Substitutions in a nanobody modelled against a SWIM zinc finger protein

The site on this SWIM zinc finger protein from Desulfallas thermosapovorans posed a mixed chemical problem. Its mostly helical surface placed leucine, methionine and phenylalanine beside charged arginine and aspartate, so a binder had to cover nonpolar groups without stranding nearby charges.

Target sequence: MLRRLLGKVDDGRFGRALAGMQAGWQWECKERKAGYVEGYVKHGSKQYMVVIERRGRGGTARCSCEDAVKRGVLCKHIAFAAMSELGLAAAARSAHRQLQVLGR

Starting nanobody (VHH): DVQLVESGGGLVQPGGSLRLSCAASESVSSGDYDAWYRQGPGEQRELVAVIRRSGATFYADSVKGRFTISRDNAKNMVYLLMSNLRPEDTAVYYCNRDVNSPWGQGTQVTVSS

The predicted pose of the binder on its target:
């Protein structure tokens, strides 16, 4: 779901999402379950709601930002949310491997 | 699971160059992107470079102009060419593929006079 969705983001918005990560944007997940992620992308005084959900074989995403609402695109905030969720999963697996090694 | 193996690290002097390689234990379908991360002593893992399936590349500001990410899809390899290395580039370097795979052990890069 998340990886396929991120693959549909154009290079410009992908790059702007990465720039947001370096600029200290925050992803605040409110709900995470199989096939569904909801939360807010925050930077400065701004926040944007992002929802990502599985739909049949694919996924859909929406964001409260003007780019997503007016253009119907996978905006930089959707991309940032997906990147953050995928980074959290990778970090958890890395931590799990680290603990297994140390626990010997 | 696919196992990732980083290699090519070592001890180099400031201004030196290294090329890191990332191999997978089995063929993986190309996902959306491949990436390099690094983790310095007492630091969190940070993103260094990304290459997308399109060939588009992205870099952390701290390495832009000095590092080059590349991918050889036929060999299922991802590379990081590091030039003009600085002491602050000292870290364990990790690759990650846009697939559901665990982190590898990484490869140590030490930049010291």
């Amino acid at each position: 779901m998340l990886r396929r969705l991120l693959g549909k983001v154009d290079d410009g918005r992908f790059g702007r999402a990465l720039a947001g990560m370096q600029a200290g944007w925050q992803w605040e997940c409110k709900e995470r379950k199989a096939g569904y992620v909801e939360g807010y992308v925050k930077h400065g005084s701004k926040q944007y709601m992002v929802v990502i959900e599985r739909r049949g074989r694919g996924g859909t995403a929406r964001c409260s930002c003007e780019d997503a609402v007016k253009r119907g695109v996978l905006c930089k905030h959707i991309a940032f949310a997906a990147m953050s969720e995928l980074g959290l999963a990778a970090a958890a697996r890395s931590a799990h491997r680290q603990l297994q090694v140390l626990g010997r | 699971d696919v196992q990732l193996v980083e290699s090519g690290g070592g001890l180099v002097q400031p201004g030196g160059s290294l090329r890191l390689s990332c191999a997978a234990s089995e063929s993986v379908s190309s996902g959306d992107y491949d990436a390099w991360y690094r983790q310095g002593p007492g630091e969190q893992r940070e993103l260094v470079a990304v290459i997308r399936r399109s060939g588009a590349t992205f870099y952390a500001d701290s390495v832009k102009g000095r590092f080059t990410i590349s991918r050889d899809n036929a060999k299922n390899m991802v590379y990081l060419l590091m030039s003009n290395l600085r002491p602050e580039d000292t870290a364990v370097y990790y690759c990650n593929r846009d697939v559901n795979s665990p982190w590898g052990q990484g490869t140590q890069v030490t930049v010291s006079s």

Structures and effects on binding all came from computation, and none was measured. Residues are numbered sequentially along each chain, without an antibody numbering scheme. Substitutions refer to the binder, and each mutant was made from and compared with the baseline, the best design up to that point.

(1) D32Y+Y33R+S54T altered CDR1 Asp32, which lay against target Gly7, CDR1 Tyr33, which covered target Leu6 and Phe14, and CDR2 Ser54, which hydrogen-bonded to target Asp11. With these introduced, predicted affinity fell sharply. No reliable binding arrangement emerged. A charged arginine may have suited the nonpolar patch poorly, but the three effects could not be separated.

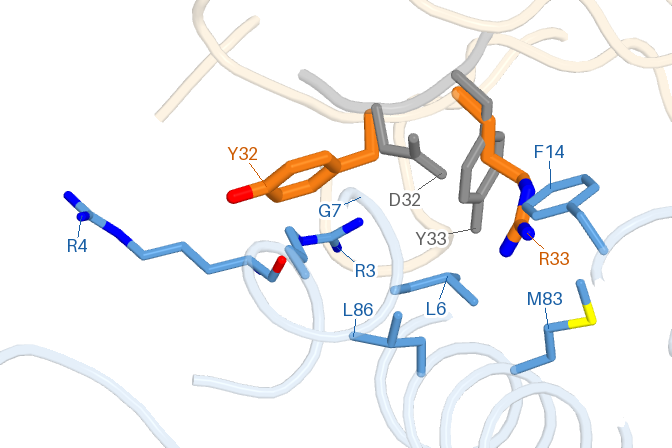
Y33R and D32Y near target Leu6, Gly7 and Phe14, with old side chains gray, new ones orange and target residues blue. Each close-up shows one of several predicted models, with close polar atoms joined by dashes; some don't hold up in repeat predictions, and the text doesn't count them.

(2) Y33D+R97G removed the ring covering target Leu6 and Phe14, along with a CDR3 arginine that had no steady target contact. The pair weakened the predicted interaction. The binder docked differently, with Asp33 forming a backbone hydrogen bond to target Arg3 and Gly97 grazing Arg3 and Leu86. Aspartate probably could not replace the ring's hydrophobic surface.

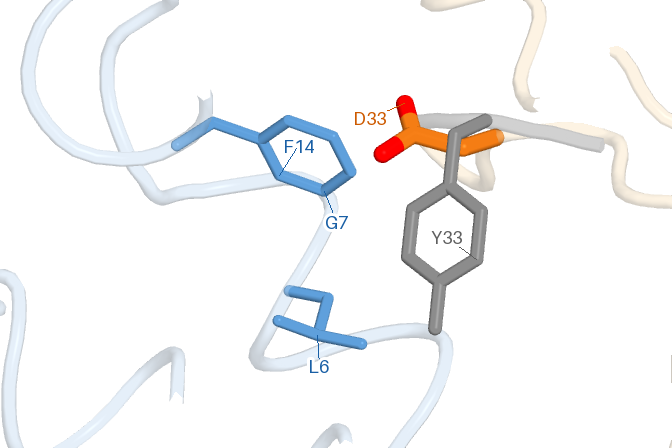
Y33D with target Leu6, Gly7 and Phe14.

(3) D32Y+F58L changed Asp32, beside target Gly7, and CDR2 Phe58, which spanned target Asp11, Phe14, Gly15 and Leu18. The modelled complex bound far less tightly than the baseline. In a different orientation, Tyr32 hydrogen-bonded to target Arg3 and met Leu6 and Leu86, while Leu58 retained only Gly15. Glycine leaves a flat spot on a helix, which a ring may cover better than a branched chain.

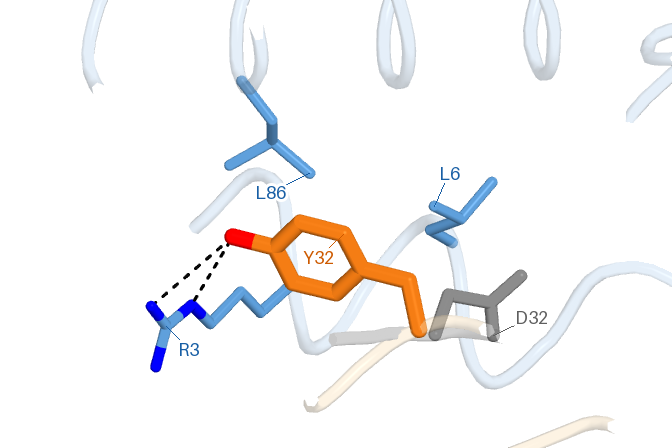
D32Y with target Arg3, Leu6 and Leu86.

(4) Y33W+N100S replaced Tyr33, over target Leu6 and Phe14, and CDR3 Asn100, which brushed target Arg3. It left the nanobody a stronger predicted binder and became the baseline. Trp33 covered the same residues, and Ser100 made a backbone hydrogen bond with target Arg93. The binder shifted, losing the Val50 contact with target Phe14 and the Ser54 hydrogen bond. The larger indole may have buried more nonpolar surface, though either substitution could have contributed.

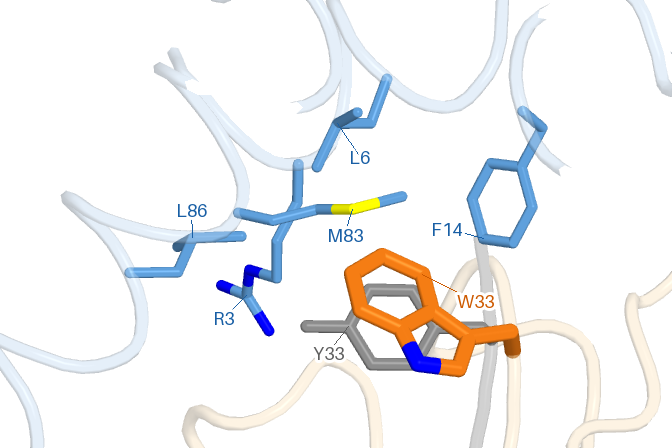
Y33W with target Arg3, Leu6, Phe14, Met83 and Leu86.

(5) S30W+D32Y+F58I changed CDR1 Ser30, lightly touching target Arg3, Asp32, now skimming target Leu6, Gly7 and Phe14, and Phe58, across the Asp11 to Leu18 stretch. This mutant was a much weaker predicted binder. Trp30 found no steady partner, Tyr32 met target Arg3, and Ile58 kept only Gly15. Binder Ala56, Asp98 and Ser100 also lost interactions. As with leucine, an aliphatic residue at 58 apparently covered too little of the helix.

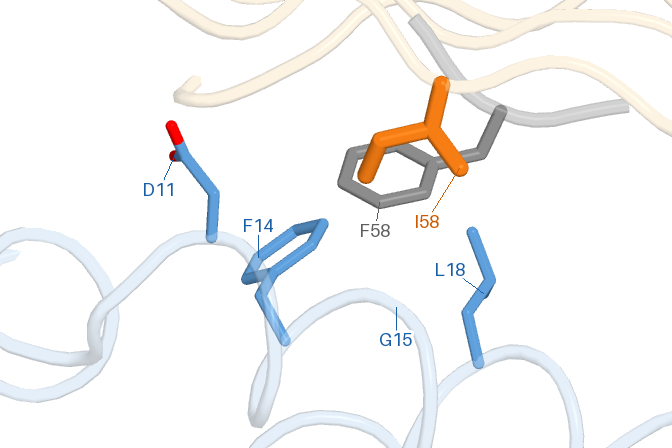
F58I with target Asp11, Phe14, Gly15 and Leu18.

(6) S54R+V99S replaced two peripheral residues: Ser54 just reached target Asp11, and CDR3 Val99 grazed target Leu86, Gly87 and Ala90. The mutant was expected to bind about equally well and was not retained. Arg54 formed a salt bridge with Asp11 and hydrogen bonds to the target backbone at Gly7 and Val9, while Ser99 kept valine's faint contacts. The added bonds may only have repaid the cost of desolvating and ordering an arginine.

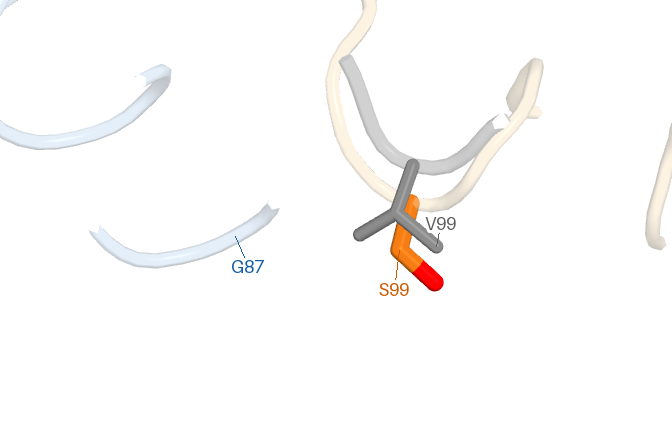
V99S with target Gly87.

(7) F58P+D98S removed the ring spanning target Asp11 to Leu18 and the CDR3 aspartate resting against target Arg3. Computed affinity dropped steeply. Pro58 touched only Asp11, and Ser98 brushed target Met21 and Gly87. Binder Asp32 gained a salt bridge with Arg3, but Ser100 lost its hydrogen bond. The new ion pair seemingly could not offset the lost packing.

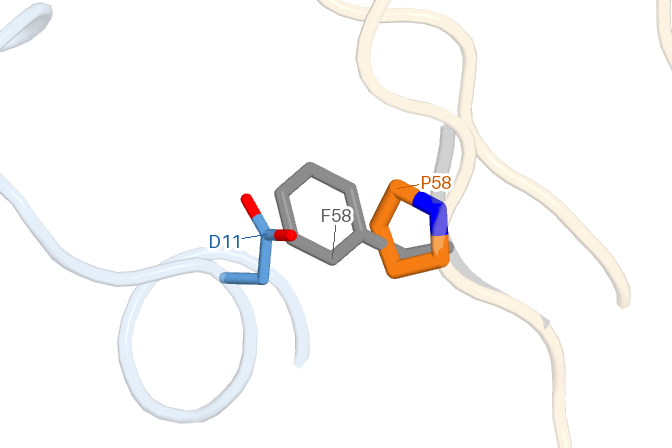
F58P with target Asp11.

(8) R52H+S54K altered Ser54, at the edge of target Asp11, and CDR2 Arg52. That arginine formed a salt bridge with Asp11, hydrogen-bonded to the target backbone at Leu6 and Val9, and lay against Phe14. The pair greatly weakened the predicted interaction, and no dependable complex was obtained. Histidine, shorter and mostly neutral, probably could not reproduce this network, and a neighbouring lysine did not rescue it.

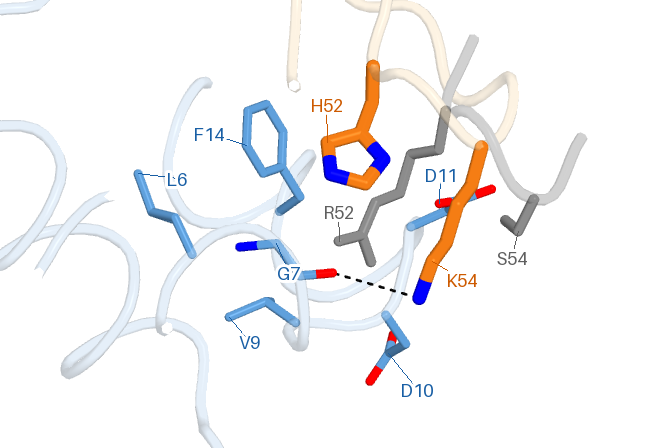
R52H and S54K with target Leu6, Gly7, Val9, Asp10, Asp11 and Phe14.

(9) D32Y+F58D changed Asp32, loosely adjoining target Leu6, Gly7 and Phe14, and Phe58, over target Asp11, Phe14, Gly15 and Leu18. The complex was predicted to bind less tightly than the baseline. The binder moved to another surface, where Tyr32 hydrogen-bonded to target Glu53 and Arg55, and Asp58 paired with target Lys30 and Tyr40. A carboxylate would plausibly be unwelcome at the original site, between Asp11 and nonpolar side chains.

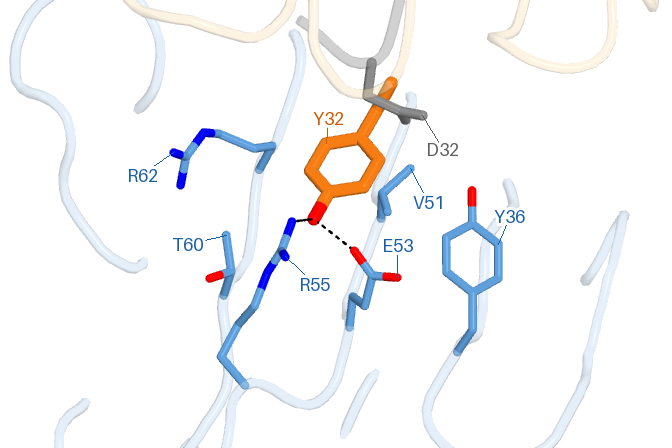
D32Y with target Tyr36, Val51, Glu53, Arg55 and Arg62.

(10) V50A+R52Y shortened CDR2 Val50, which contacted target Leu18, and replaced the arginine linking target Asp11 to the nearby backbone. It left a far weaker predicted binder, with no trustworthy placement on the target. Tyrosine could not supply the salt bridge, and alanine may also have left a gap beside Leu18.

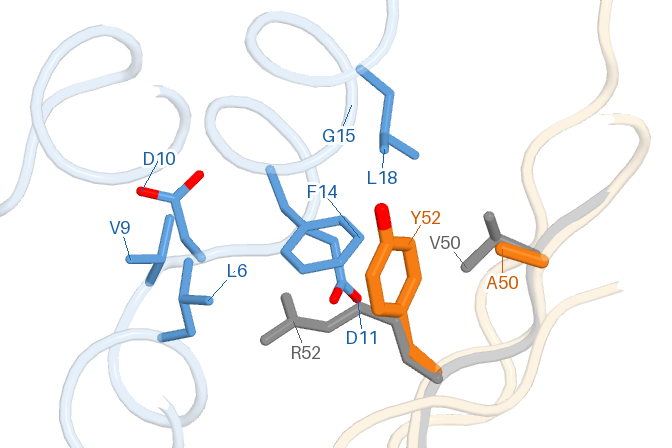
R52Y and V50A with target Leu6, Val9, Asp11, Phe14 and Leu18.

(11) D32E+D98E+V99N lengthened Asp32, near target Leu6, Gly7 and Phe14, and Asp98, against target Arg3, and replaced Val99, which skimmed target Leu86, Gly87 and Ala90. This mutant was a stronger predicted binder and became the baseline. Glu32 settled against Leu6 and Gly7, Glu98 formed a salt bridge with Arg3, and Asn99 grazed Gly87. The extra methylene probably improved each acid's reach, although no substitution was tested alone.

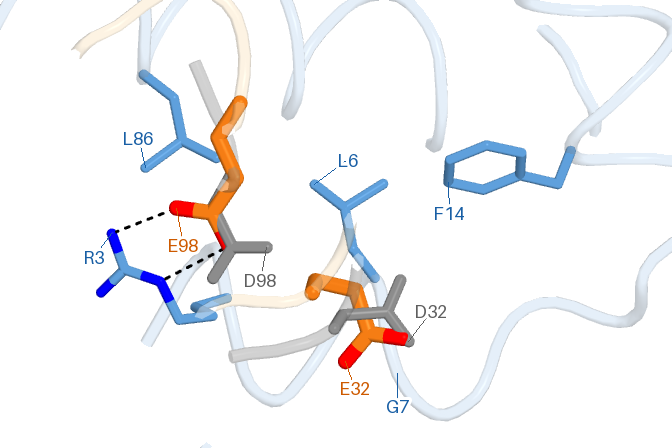
D32E and D98E with target Arg3, Leu6, Gly7, Phe14 and Leu86.

(12) D34M+S100A changed CDR1 Asp34, which had no steady target contact, and Ser100, by then only brushing target Leu86, Gly87, Ala90 and Arg93. The mutant was expected to bind better and was carried forward. Met34 likewise lacked a steady partner, and Ala100 remained peripheral. Binder Asn99 gained contact with target Met21, while binder Arg97 came close to the like-charged target Arg3. These contacts did not clearly explain the gain.

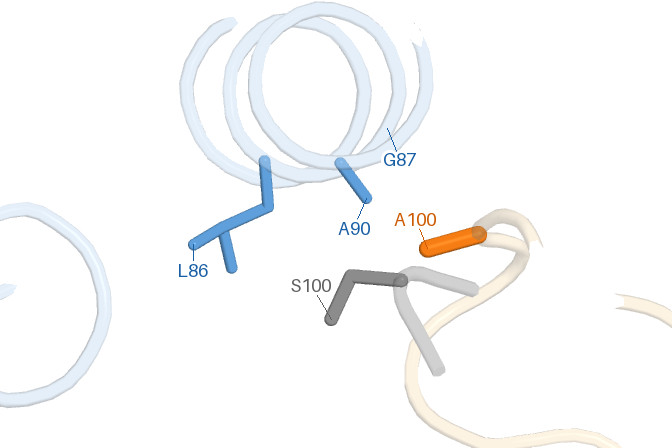
S100A with target Leu86, Gly87 and Ala90.

(13) F58W+N99W enlarged Phe58, over target Asp11 to Leu18, and Asn99, against target Met21. Predicted affinity fell markedly. The binder shifted, with Trp58 meeting target Gly15, Leu18 and Gln22 but leaving Asp11 and Phe14, and Trp99 reaching target Leu18 and Met83. Binder Trp33 traded its contacts with Leu18 and Met21 for Leu6. The added bulk may have displaced rings that already fitted well.

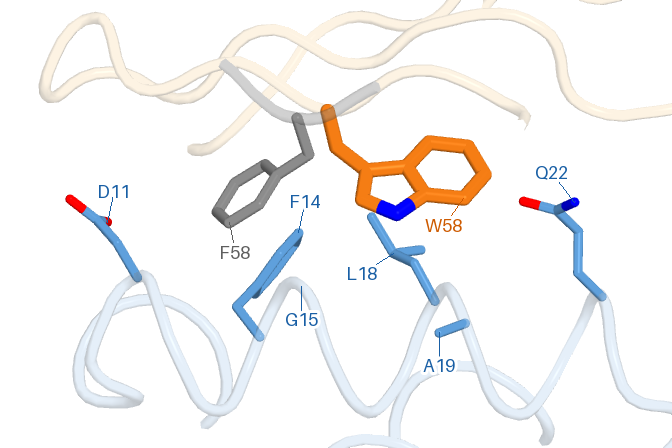
F58W with target Asp11, Phe14, Gly15, Leu18 and Gln22.

(14) R52G+N99M removed the side chain bonded to target Asp11 and the Leu6 and Val9 backbone, and replaced the asparagine beside target Met21. The computed interaction was severely weakened, and the binder could not be placed with confidence. Glycine offered none of arginine's side-chain interactions, the likeliest cause, so the effect of Met99 remained unknown.

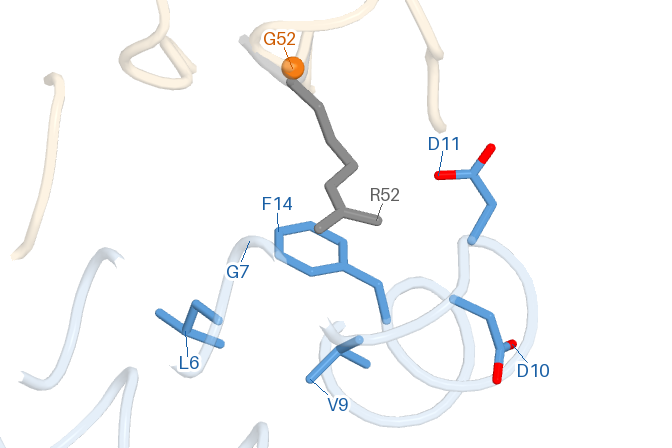
R52G with target Leu6, Val9, Asp11 and Phe14.

(15) V50F+R52I changed Val50, against target Leu18, and Arg52, which engaged target Leu6, Val9, Asp11 and Phe14. The mutant was predicted to bind much less tightly than the baseline, again without a credible docking geometry. Isoleucine offered nonpolar surface but no charge or side-chain hydrogen bonds, and Phe50 may have added crowding.

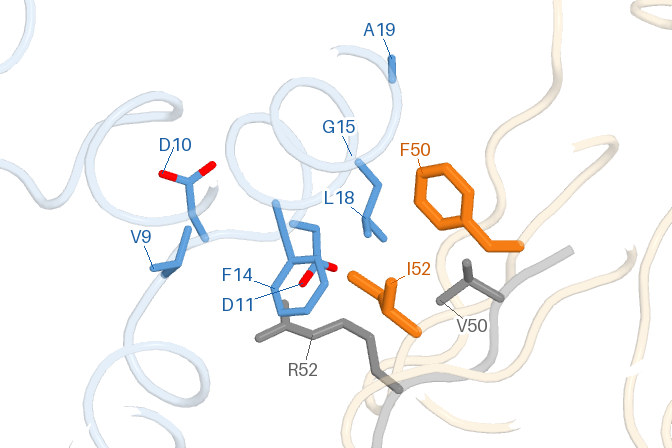
R52I and V50F with target Val9, Asp11, Phe14, Gly15 and Leu18.

(16) E32W+V50T replaced Glu32, against target Leu6, and Val50, against target Leu18. It left the nanobody a much weaker predicted binder. Trp32 met target Arg3 and Gly7, and Thr50 kept Leu18. As the binder shifted, Trp33 moved from target Leu18 and Met21 to Leu6 and Leu86, and Asn99 lost Met21. The bulky ring may have pushed CDR1 aside, and threonine's hydroxyl may have suited Leu18 poorly.

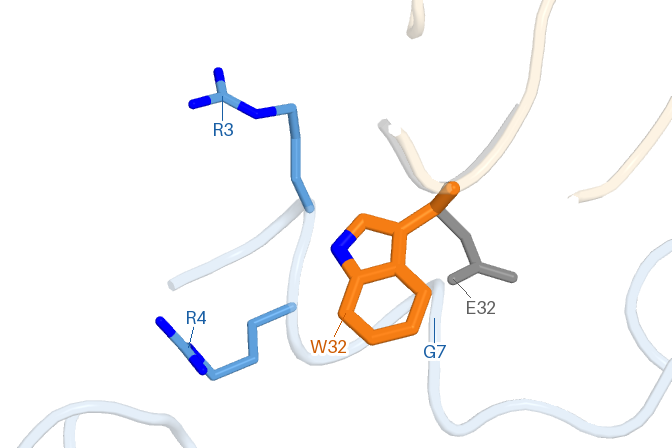
E32W with target Arg3, Arg4 and Gly7.

The best design overall was mutant 12, carrying D32E+Y33W+D34M+D98E+V99N+N100A. It was predicted to bind far better than the starting nanobody, with a confidently modelled interface.

Final sequence: DVQLVESGGGLVQPGGSLRLSCAASESVSSGEWMAWYRQGPGEQRELVAVIRRSGATFYADSVKGRFTISRDNAKNMVYLLMSNLRPEDTAVYYCNRENASPWGQGTQVTVSS

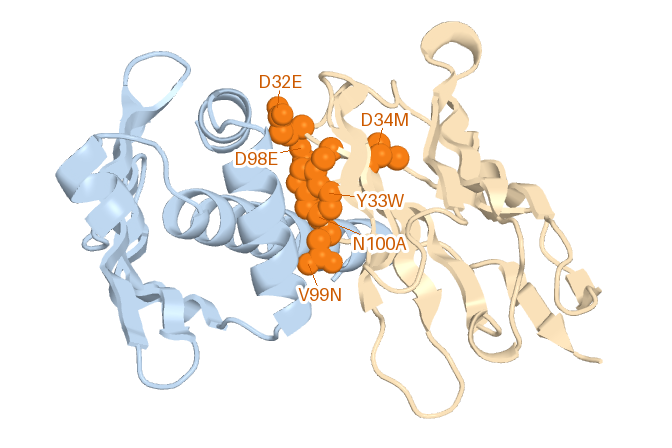
The final complex, with the target pale blue, the binder pale orange and side chains differing from the start as orange spheres.

The predictions favored a binder with arginine at 52, bridging target Asp11 and the Leu6 and Val9 backbone, and phenylalanine at 58, lying across target Asp11, Phe14, Gly15 and Leu18. Every mutant replacing either fared worse, though each carried other substitutions. They also favored a large aromatic at 33, where tryptophan finally covered target Phe14, Leu18 and Met21, and a compact nonpolar valine at 50 beside Leu18. Around this core, the preferred design placed Glu32 against target Leu6, Glu98 opposite Arg3 and Asn99 against Met21. Its framework contributed Leu47 against target Leu18 and Gln22, and Asp1 paired with target Arg93 and Arg97.

Within the limits of these combined substitutions, the predictions argued against charge at 33, bulky aromatics at 32, and either smaller or larger residues at 58. Extra polar bonds from position 54 brought no evident benefit.